User: My target is the Cyclic-phosphate processing Receiver domain-containing protein from Priunavirus. Where does my 76-residue minibinder sit on it?

Target: MIKDKVLLWVDDERLPMNFLTELNHFKKILVAQDSKSAMMFIDRDKELITHIHLDNDLGEQVEGRDIFNTVEAMVFFEEFPALESITVHTSNPAAAESMMSAKKFLADMGVTLTRVHY

Starting binder: MKRKIKLENADFLSPKQQEEIKELFSNPVVDGQEVTIVFEEEEDDKKNSLIVTVIPRVTDDGEVHVKVVEYERVKN

Predicted starting complex, target first:
């Protein structure tokens, strides 16, 4: 069975086409450049989104970590059925430690958590 | 490297919005890959979101034609 991969890319400055080498994996890419758009896509497409990329610094009061906490809660309550992978990008060590502390829990729920550095 | 990008069904978008869509495809292009982006627009002192979905196709001569296949305006 072939499953369509859908990427939610949350980053206020970067575009996925400039940073991903495996773009052809995704049937759909949802580009969110602020937290409002990210949460709209999550609310609308939680049953389809398989991959999430989060940048922590979004240039606003809401950070990628806040979105991550919402997604983590959704996974806990089994409200994010298609999610396979979360990738986080941050140069802030404290934010990185906080989000990566969920790696074991997410893996137990079938979600791979990876940190990337660009 | 400069690639010719032609937008289709995009006349309702501002010139700036059209250029932002072209930036999505200035690098590697995956033929048929659906991309959805969000623009903020202001109308009557309210901010609205304009959600635009596009699909690129690469022609035989290497041009990229990007068609708007869906859009929706949502009040914030």
């Amino acid at each position: 069975m072939i499953k369509d991969k859908v990427l939610l890319w949350v980053d206020d400055e970067r575009l996925p086409m400039n940073f991903l080498t495996e773009l052809n994996h995704f049937k759909k890419i949802l580009v969110a450049q602020d937290s409002k758009s990210a949460m709209m896509f999550i609310d609308r497409d939680k049953e389809l989104i398989t991959h999430i990329h989060l940048d922590n610094d979004l240039g606003e009061q809401v950070e990628g970590r806040d979105i991550f906490n919402t997604v983590e809660a959704m996974v806990f309550f089994e409200e994010f059925p298609a999610l396979e992978s979360i990738t986080v990008h941050t140069s802030n060590p404290a934010a990185a430690e906080s989000m990566m502390s969920a790696k074991k829990f997410l893996a137990d729920m079938g979600v791979t958590l990876t940190r990337v550095h660009y | 490297m400069k690639r010719k990008i032609k937008l289709e069904n995009a006349d309702f978008l501002s010139p700036k919005q059209q250029e932002e869509i072209k930036e999505l495809f200035s690098n590697p292009v995956v033929d048929g890959q659906e991309v959805t982006i969000v623009f903020e627009e202001e109308e009557d002192d309210k901010k609205n979101s304009l959600i635009v979905t596009v699909i690129p196709r690469v022609t035989d001569d290497g041009e990229v034609h990007v068609k708007v296949v869906e859009y929706e305006r949502v009040k914030n």

Model: The binder's second strand pairs with the target's backbone at K27, I29 and V31. On one side, its first helix and the following loop meet target L15, M17, N18, L23 and N24. On the other, its sheet lies against the target helix carrying S37, M40 and F41. All structures and binding effects here are computed, not measured.

User: Binder E23, in the first helix, only grazes target L15. What does E23S do?

Model: It is predicted to be tolerated, with no gain, so the starting design remains the running best. Serine grazes L15 too, and binder T36 picks up contact with target L30.

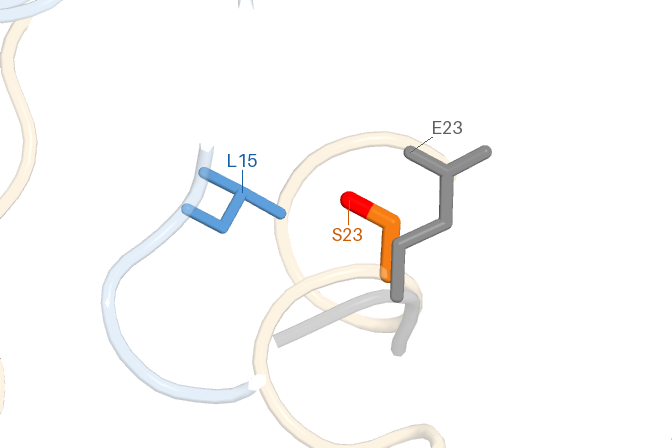
E23S near target L15, with the old side chain gray, the new one orange and target residues blue. Only one of the repeated predictions is pictured each time, with dashes for its possible hydrogen bonds; a bond that most other predictions lack is treated as absent in the text.

User: And E23R, at that same glancing contact?

Model: This mutant scores level with the start and is not kept. The contacts match those with serine, suggesting that size and charge matter little here.

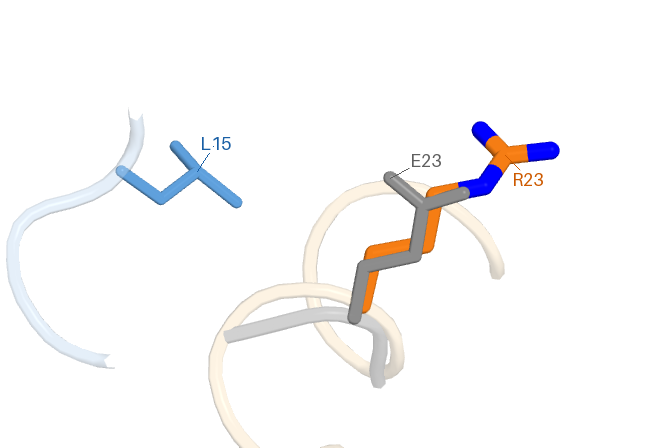
E23R beside target L15.

User: Binder P28, in the loop, brushes target M17 and L23. What about P28N?

Model: It is predicted to be advantageous and becomes the running best. Asparagine rests more fully against both residues, perhaps because removing proline's ring lets the loop settle closer.

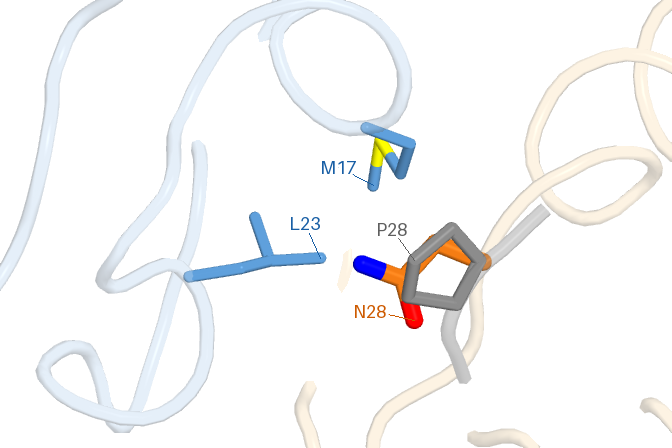
P28N with target M17 and L23.

User: Binder Q33, also in the loop, hydrogen-bonds to the backbone of target L23 and F26 and touches I29. How does Q33W fare?

Model: It scores far below the running best. Tryptophan contacts target M17, L23 and I29 and keeps the bond to L23, but loses the one to F26. Extra nonpolar contact apparently cannot replace an amide that bridges two backbone groups.

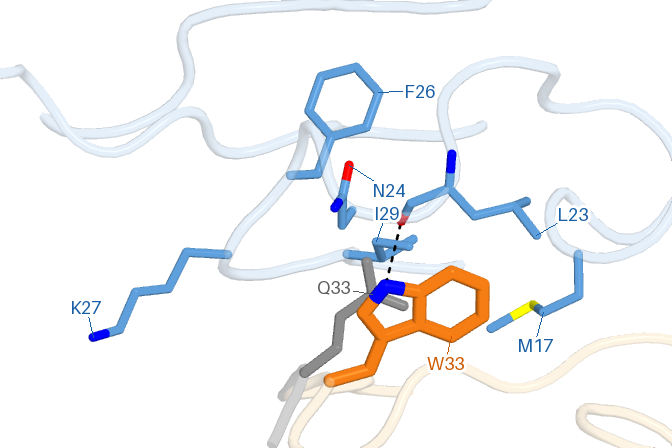
Q33W among target M17, L23, F26 and I29.

User: In the binder's second strand, E34 pairs with the backbone of target K27 and I29 and forms a salt bridge with K28, while binder V35 touches target M17. What if E34V and V35I accompany Q33E?

Model: The predicted effect is strongly negative. No reliable bound arrangement emerges, so there are no new contacts to read. Losing the glutamine amide could contribute, but this mutant cannot separate the three changes.

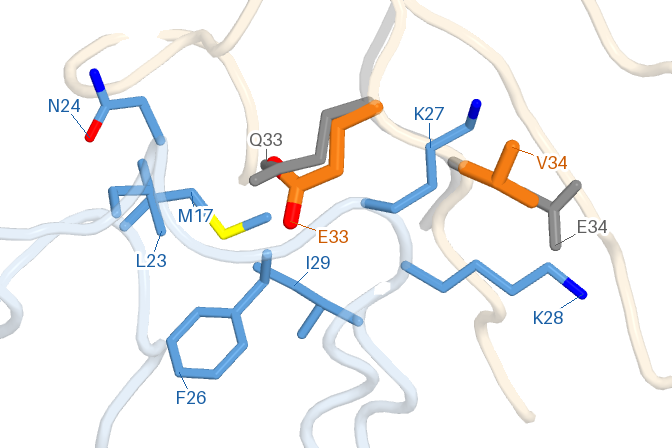
Q33E and E34V laid onto the earlier design's pose, near target L23, F26 and K28.

User: Binder T36 pairs with the backbone of target I29 and V31 and touches L30 and F41. Binder S49, in the third strand, grazes target K36, which the binder's terminal N76 also contacts. What about T36K, S49W and N76R?

Model: Together they are predicted to be neutral and are not kept. The lysine preserves threonine's contacts, the tryptophan covers target K36, S37 and M40, and the arginine has no lasting partner. Binder F25 also reaches target M17, and binder E72 forms a salt bridge with target R44. Gains and losses may cancel.

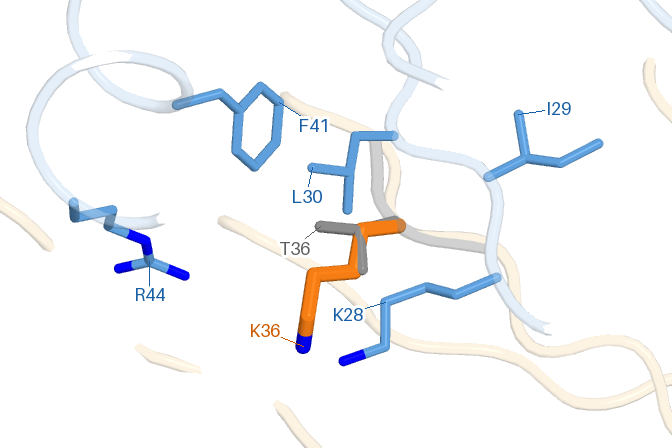
T36K near target I29, L30 and F41.

User: What does Q33E do alone, replacing the glutamine that bonds to target L23 and F26?

Model: It is computed to be highly unfavorable, leaving no dependable placement for the binder. Glutamate has nearly glutamine's shape but cannot donate hydrogen bonds to backbone carbonyls, which is the likely problem. This change could by itself account for the earlier triple mutant containing it.

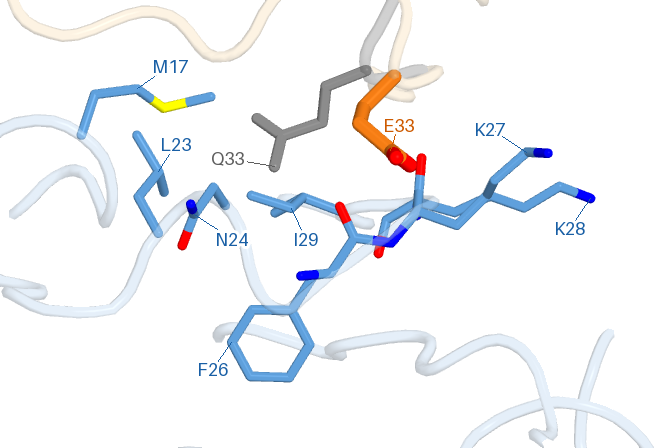
Q33E laid onto the earlier design's pose, near target L23, F26 and I29.

User: Binder N28 touches target M17 and L23, binder E34 pairs with the target strand, and binder V38 rests on target S37 and F41. What about N28K, E34P and V38I?

Model: This is a much poorer predicted binder, and its position on the target is uncertain. I suspect the proline, which lacks the backbone NH used in strand pairing, though its effect is not isolated.

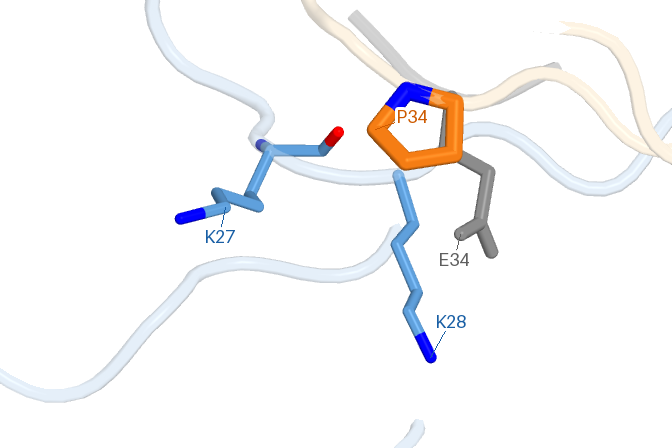
E34P laid onto the earlier design's pose, beside target K27 and K28.

User: Binder V69, in the fourth strand, has no lasting target contact. Does V69I matter?

Model: It is predicted to be tolerated, and the running best stands. Isoleucine also stays off the target, which probably explains the indifference.

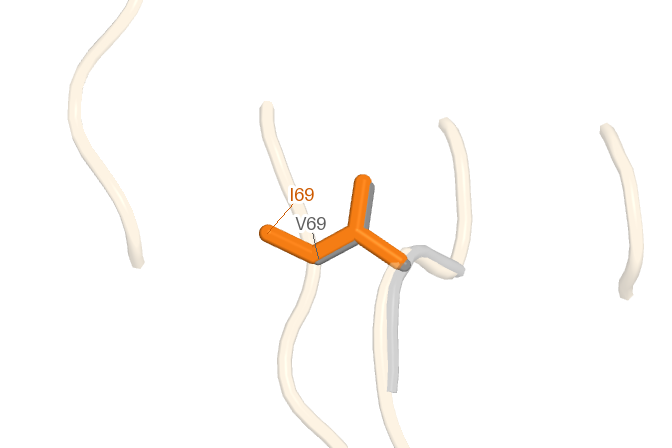
V69I, with no target residue close enough to draw.

User: Binder F12, in a loop, also lacks a steady partner. What if F12L joins E34P and V38I in the pairing strand?

Model: The combination is predicted to be severely damaging, again with no trustworthy complex. Since this happens without N28K, suspicion falls on the shared changes, with proline the likelier cause chemically.

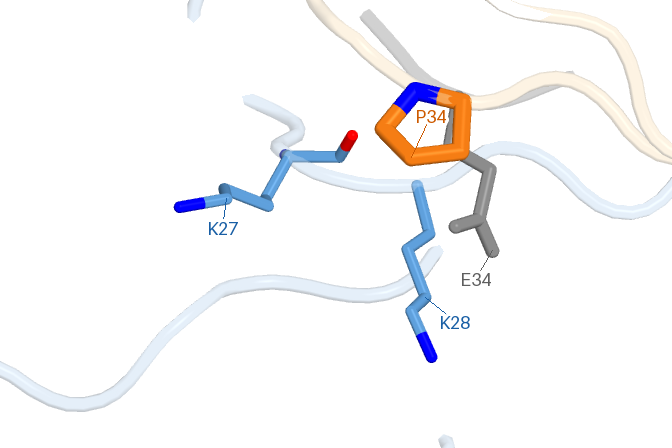
E34P overlaid on the earlier design's pose, with target K27 and K28.

User: What about E34D, at that residue pairing with target K27 and I29 and salt-bridging K28?

Model: It scores about the same as the running best and is not adopted. The shorter aspartate keeps the backbone bonds and still touches target K28, but loses the salt bridge. Backbone pairing therefore seems to matter more than the charge pair.

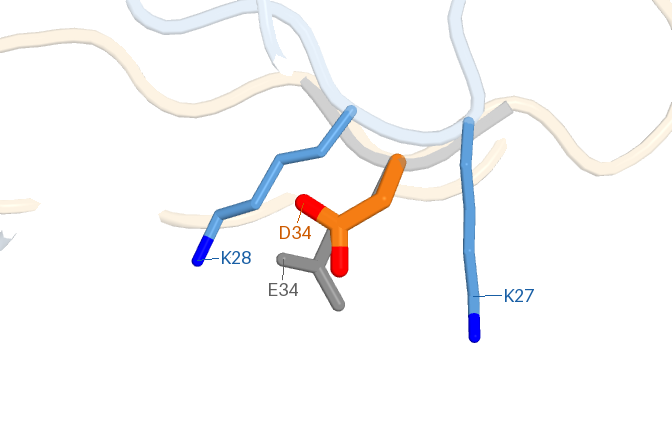
E34D beside target K27 and K28.

User: Binder L24, in the first helix, rests on target L15. In the binder's second strand, T36 pairs with target I29 and V31, and E40 lies near the like-charged target D34. How do L24Q, T36K and E40D fare?

Model: They score far below the running best. The glutamine only skims target L15, P16, M17 and V31, and binder V35 loses target M17, while the lysine and aspartate keep their predecessors' neighbors. New contacts from binder F25, E72 and V74 do not compensate. Because T36K appears in a tolerated mutant, losing leucine's nonpolar packing is the likeliest cause, though E40D is not excluded.

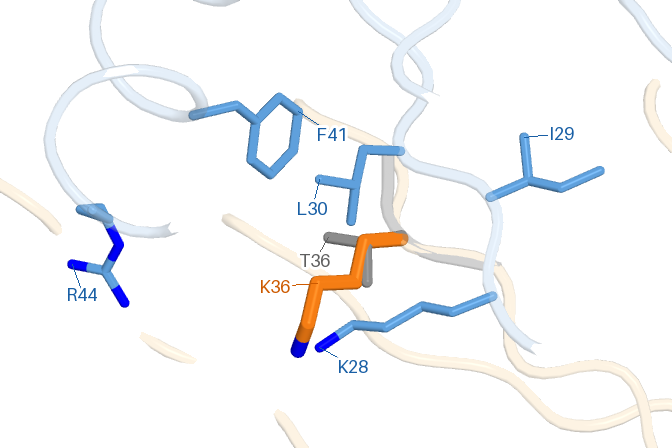
T36K with target I29, L30 and F41.

User: Binder I51, in the third strand, touches target M40. What does I51M do?

Model: The predicted effect is negligible, so isoleucine stays. Methionine reaches target F41 and R44 as well as M40, and binder S49 and V74 also meet M40. More contacts need not mean better predicted binding.

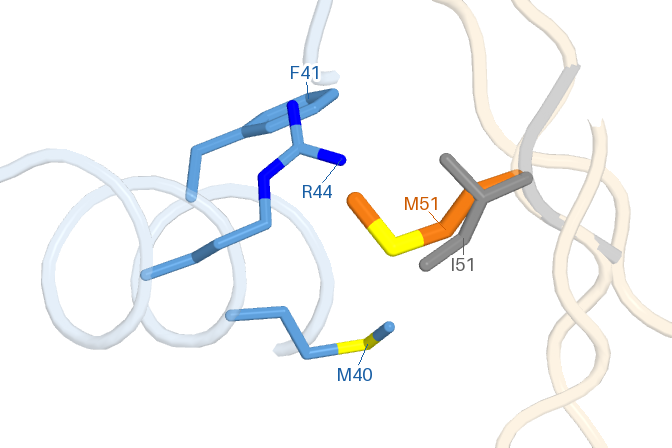
I51M against target M40, F41 and R44.

User: Binder K6, in the first strand, and S26, in the loop, have no steady target partners, while V38 sits on target S37 and F41. What about K6Y, S26Q and V38I?

Model: This mutant is computed to be favorable, and all three changes join P28N in the running best. Isoleucine keeps valine's contacts and adds target M40, which binder S49 and V74 now touch too. The tyrosine and glutamine stay off the interface. Fuller packing against the helix is a plausible reason, but V38I is not isolated. Its presence here does strengthen the case against E34P.

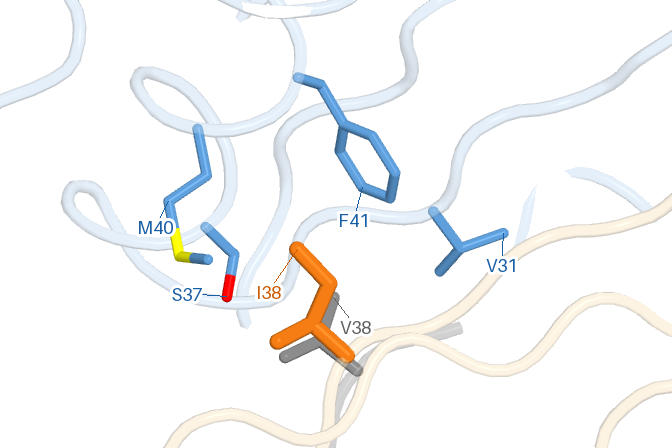
V38I among target V31, S37, M40 and F41.

User: Binder V30, in the loop, lies against target L23 and N24. How about V30W?

Model: It is a poorer predicted binder, so valine stays. Tryptophan touches the same residues, while binder N28 loses target L23 and gains a hydrogen bond to the backbone of target M17. The bulk may disturb the loop, but the contacts do not clearly explain the drop.

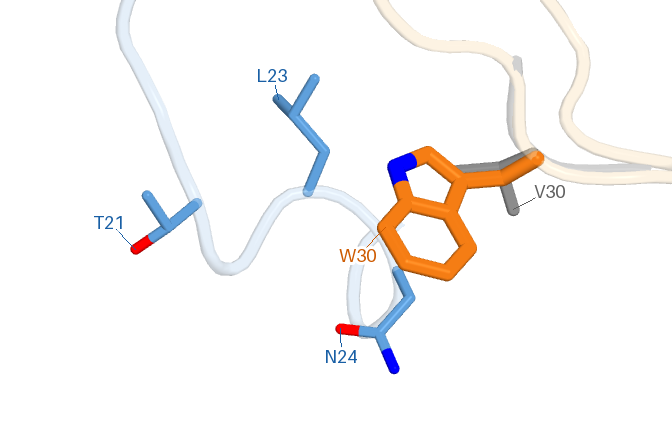
V30W near target T21, L23 and N24.

User: Binder N27, in the same loop, touches and hydrogen-bonds to target N18. What does N27T do?

Model: It is predicted to be tolerated, without displacing the running best. Threonine still bonds to N18, and both it and binder N28 bond to the backbone of target M17. Binder N28 gives up its packing against target M17 and L23, possibly an even trade.

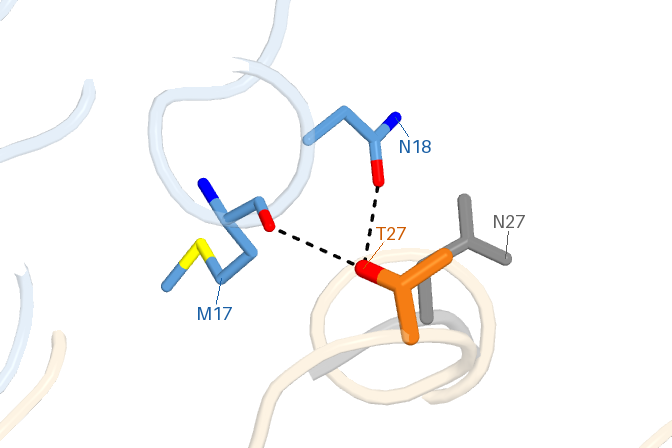
N27T beside target M17 and N18.

User: Binder N27 meets target N18, binder N28 meets target M17 and L23, and binder T36 pairs with the target strand and touches F41. What about N27E, N28Y and T36E?

Model: The predicted effect is large and negative. Binder E27 touches target N18 without the hydrogen bond, and binder I51 loses target M40. Yet the tyrosine adds packing and a backbone bond at target T21, and binder E36 keeps the pairing while forming salt bridges with target K28 and R44. The losses may outweigh these gains, but no single change can be blamed.

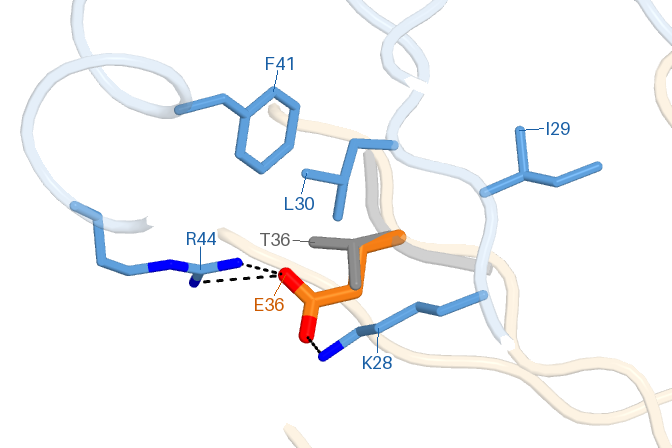
T36E among target K28, L30, F41 and R44.

User: Which design is best overall, and what does this target want?

Model: The best predicted binder carries K6Y, S26Q, P28N and V38I. It scores above the start and has a confidently modelled interface.

Final binder: MKRKIYLENADFLSPKQQEEIKELFQNNVVDGQEVTIIFEEEEDDKKNSLIVTVIPRVTDDGEVHVKVVEYERVKN

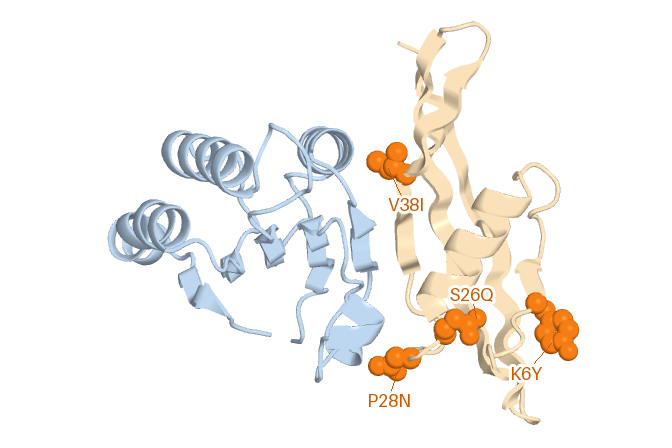
The final complex, with the target pale blue, the binder pale orange and side chains that differ from the start as orange spheres.

The predictions favor a binder strand whose positions 34 and 36 pair with the backbone of target K27, I29 and V31, preceded by glutamine at 33 to bond with target L23 and F26. The salt bridge from position 34 appears optional.

On one flank, they favor nonpolar side chains at binder 24 and 35 against target L15 and M17, a compact valine at 30, asparagine over proline at 28, and asparagine or threonine at 27 to bond with target N18. On the other, they favor nonpolar cover for target M40 and F41, such as isoleucine at binder 38 and isoleucine or methionine at 51. Binder positions 23 and 69 seem permissive.

They disfavor glutamate or tryptophan at 33 and tryptophan at 30. From combined changes only, they also argue against proline at 34, glutamine at 24, and the set N27E, N28Y and T36E.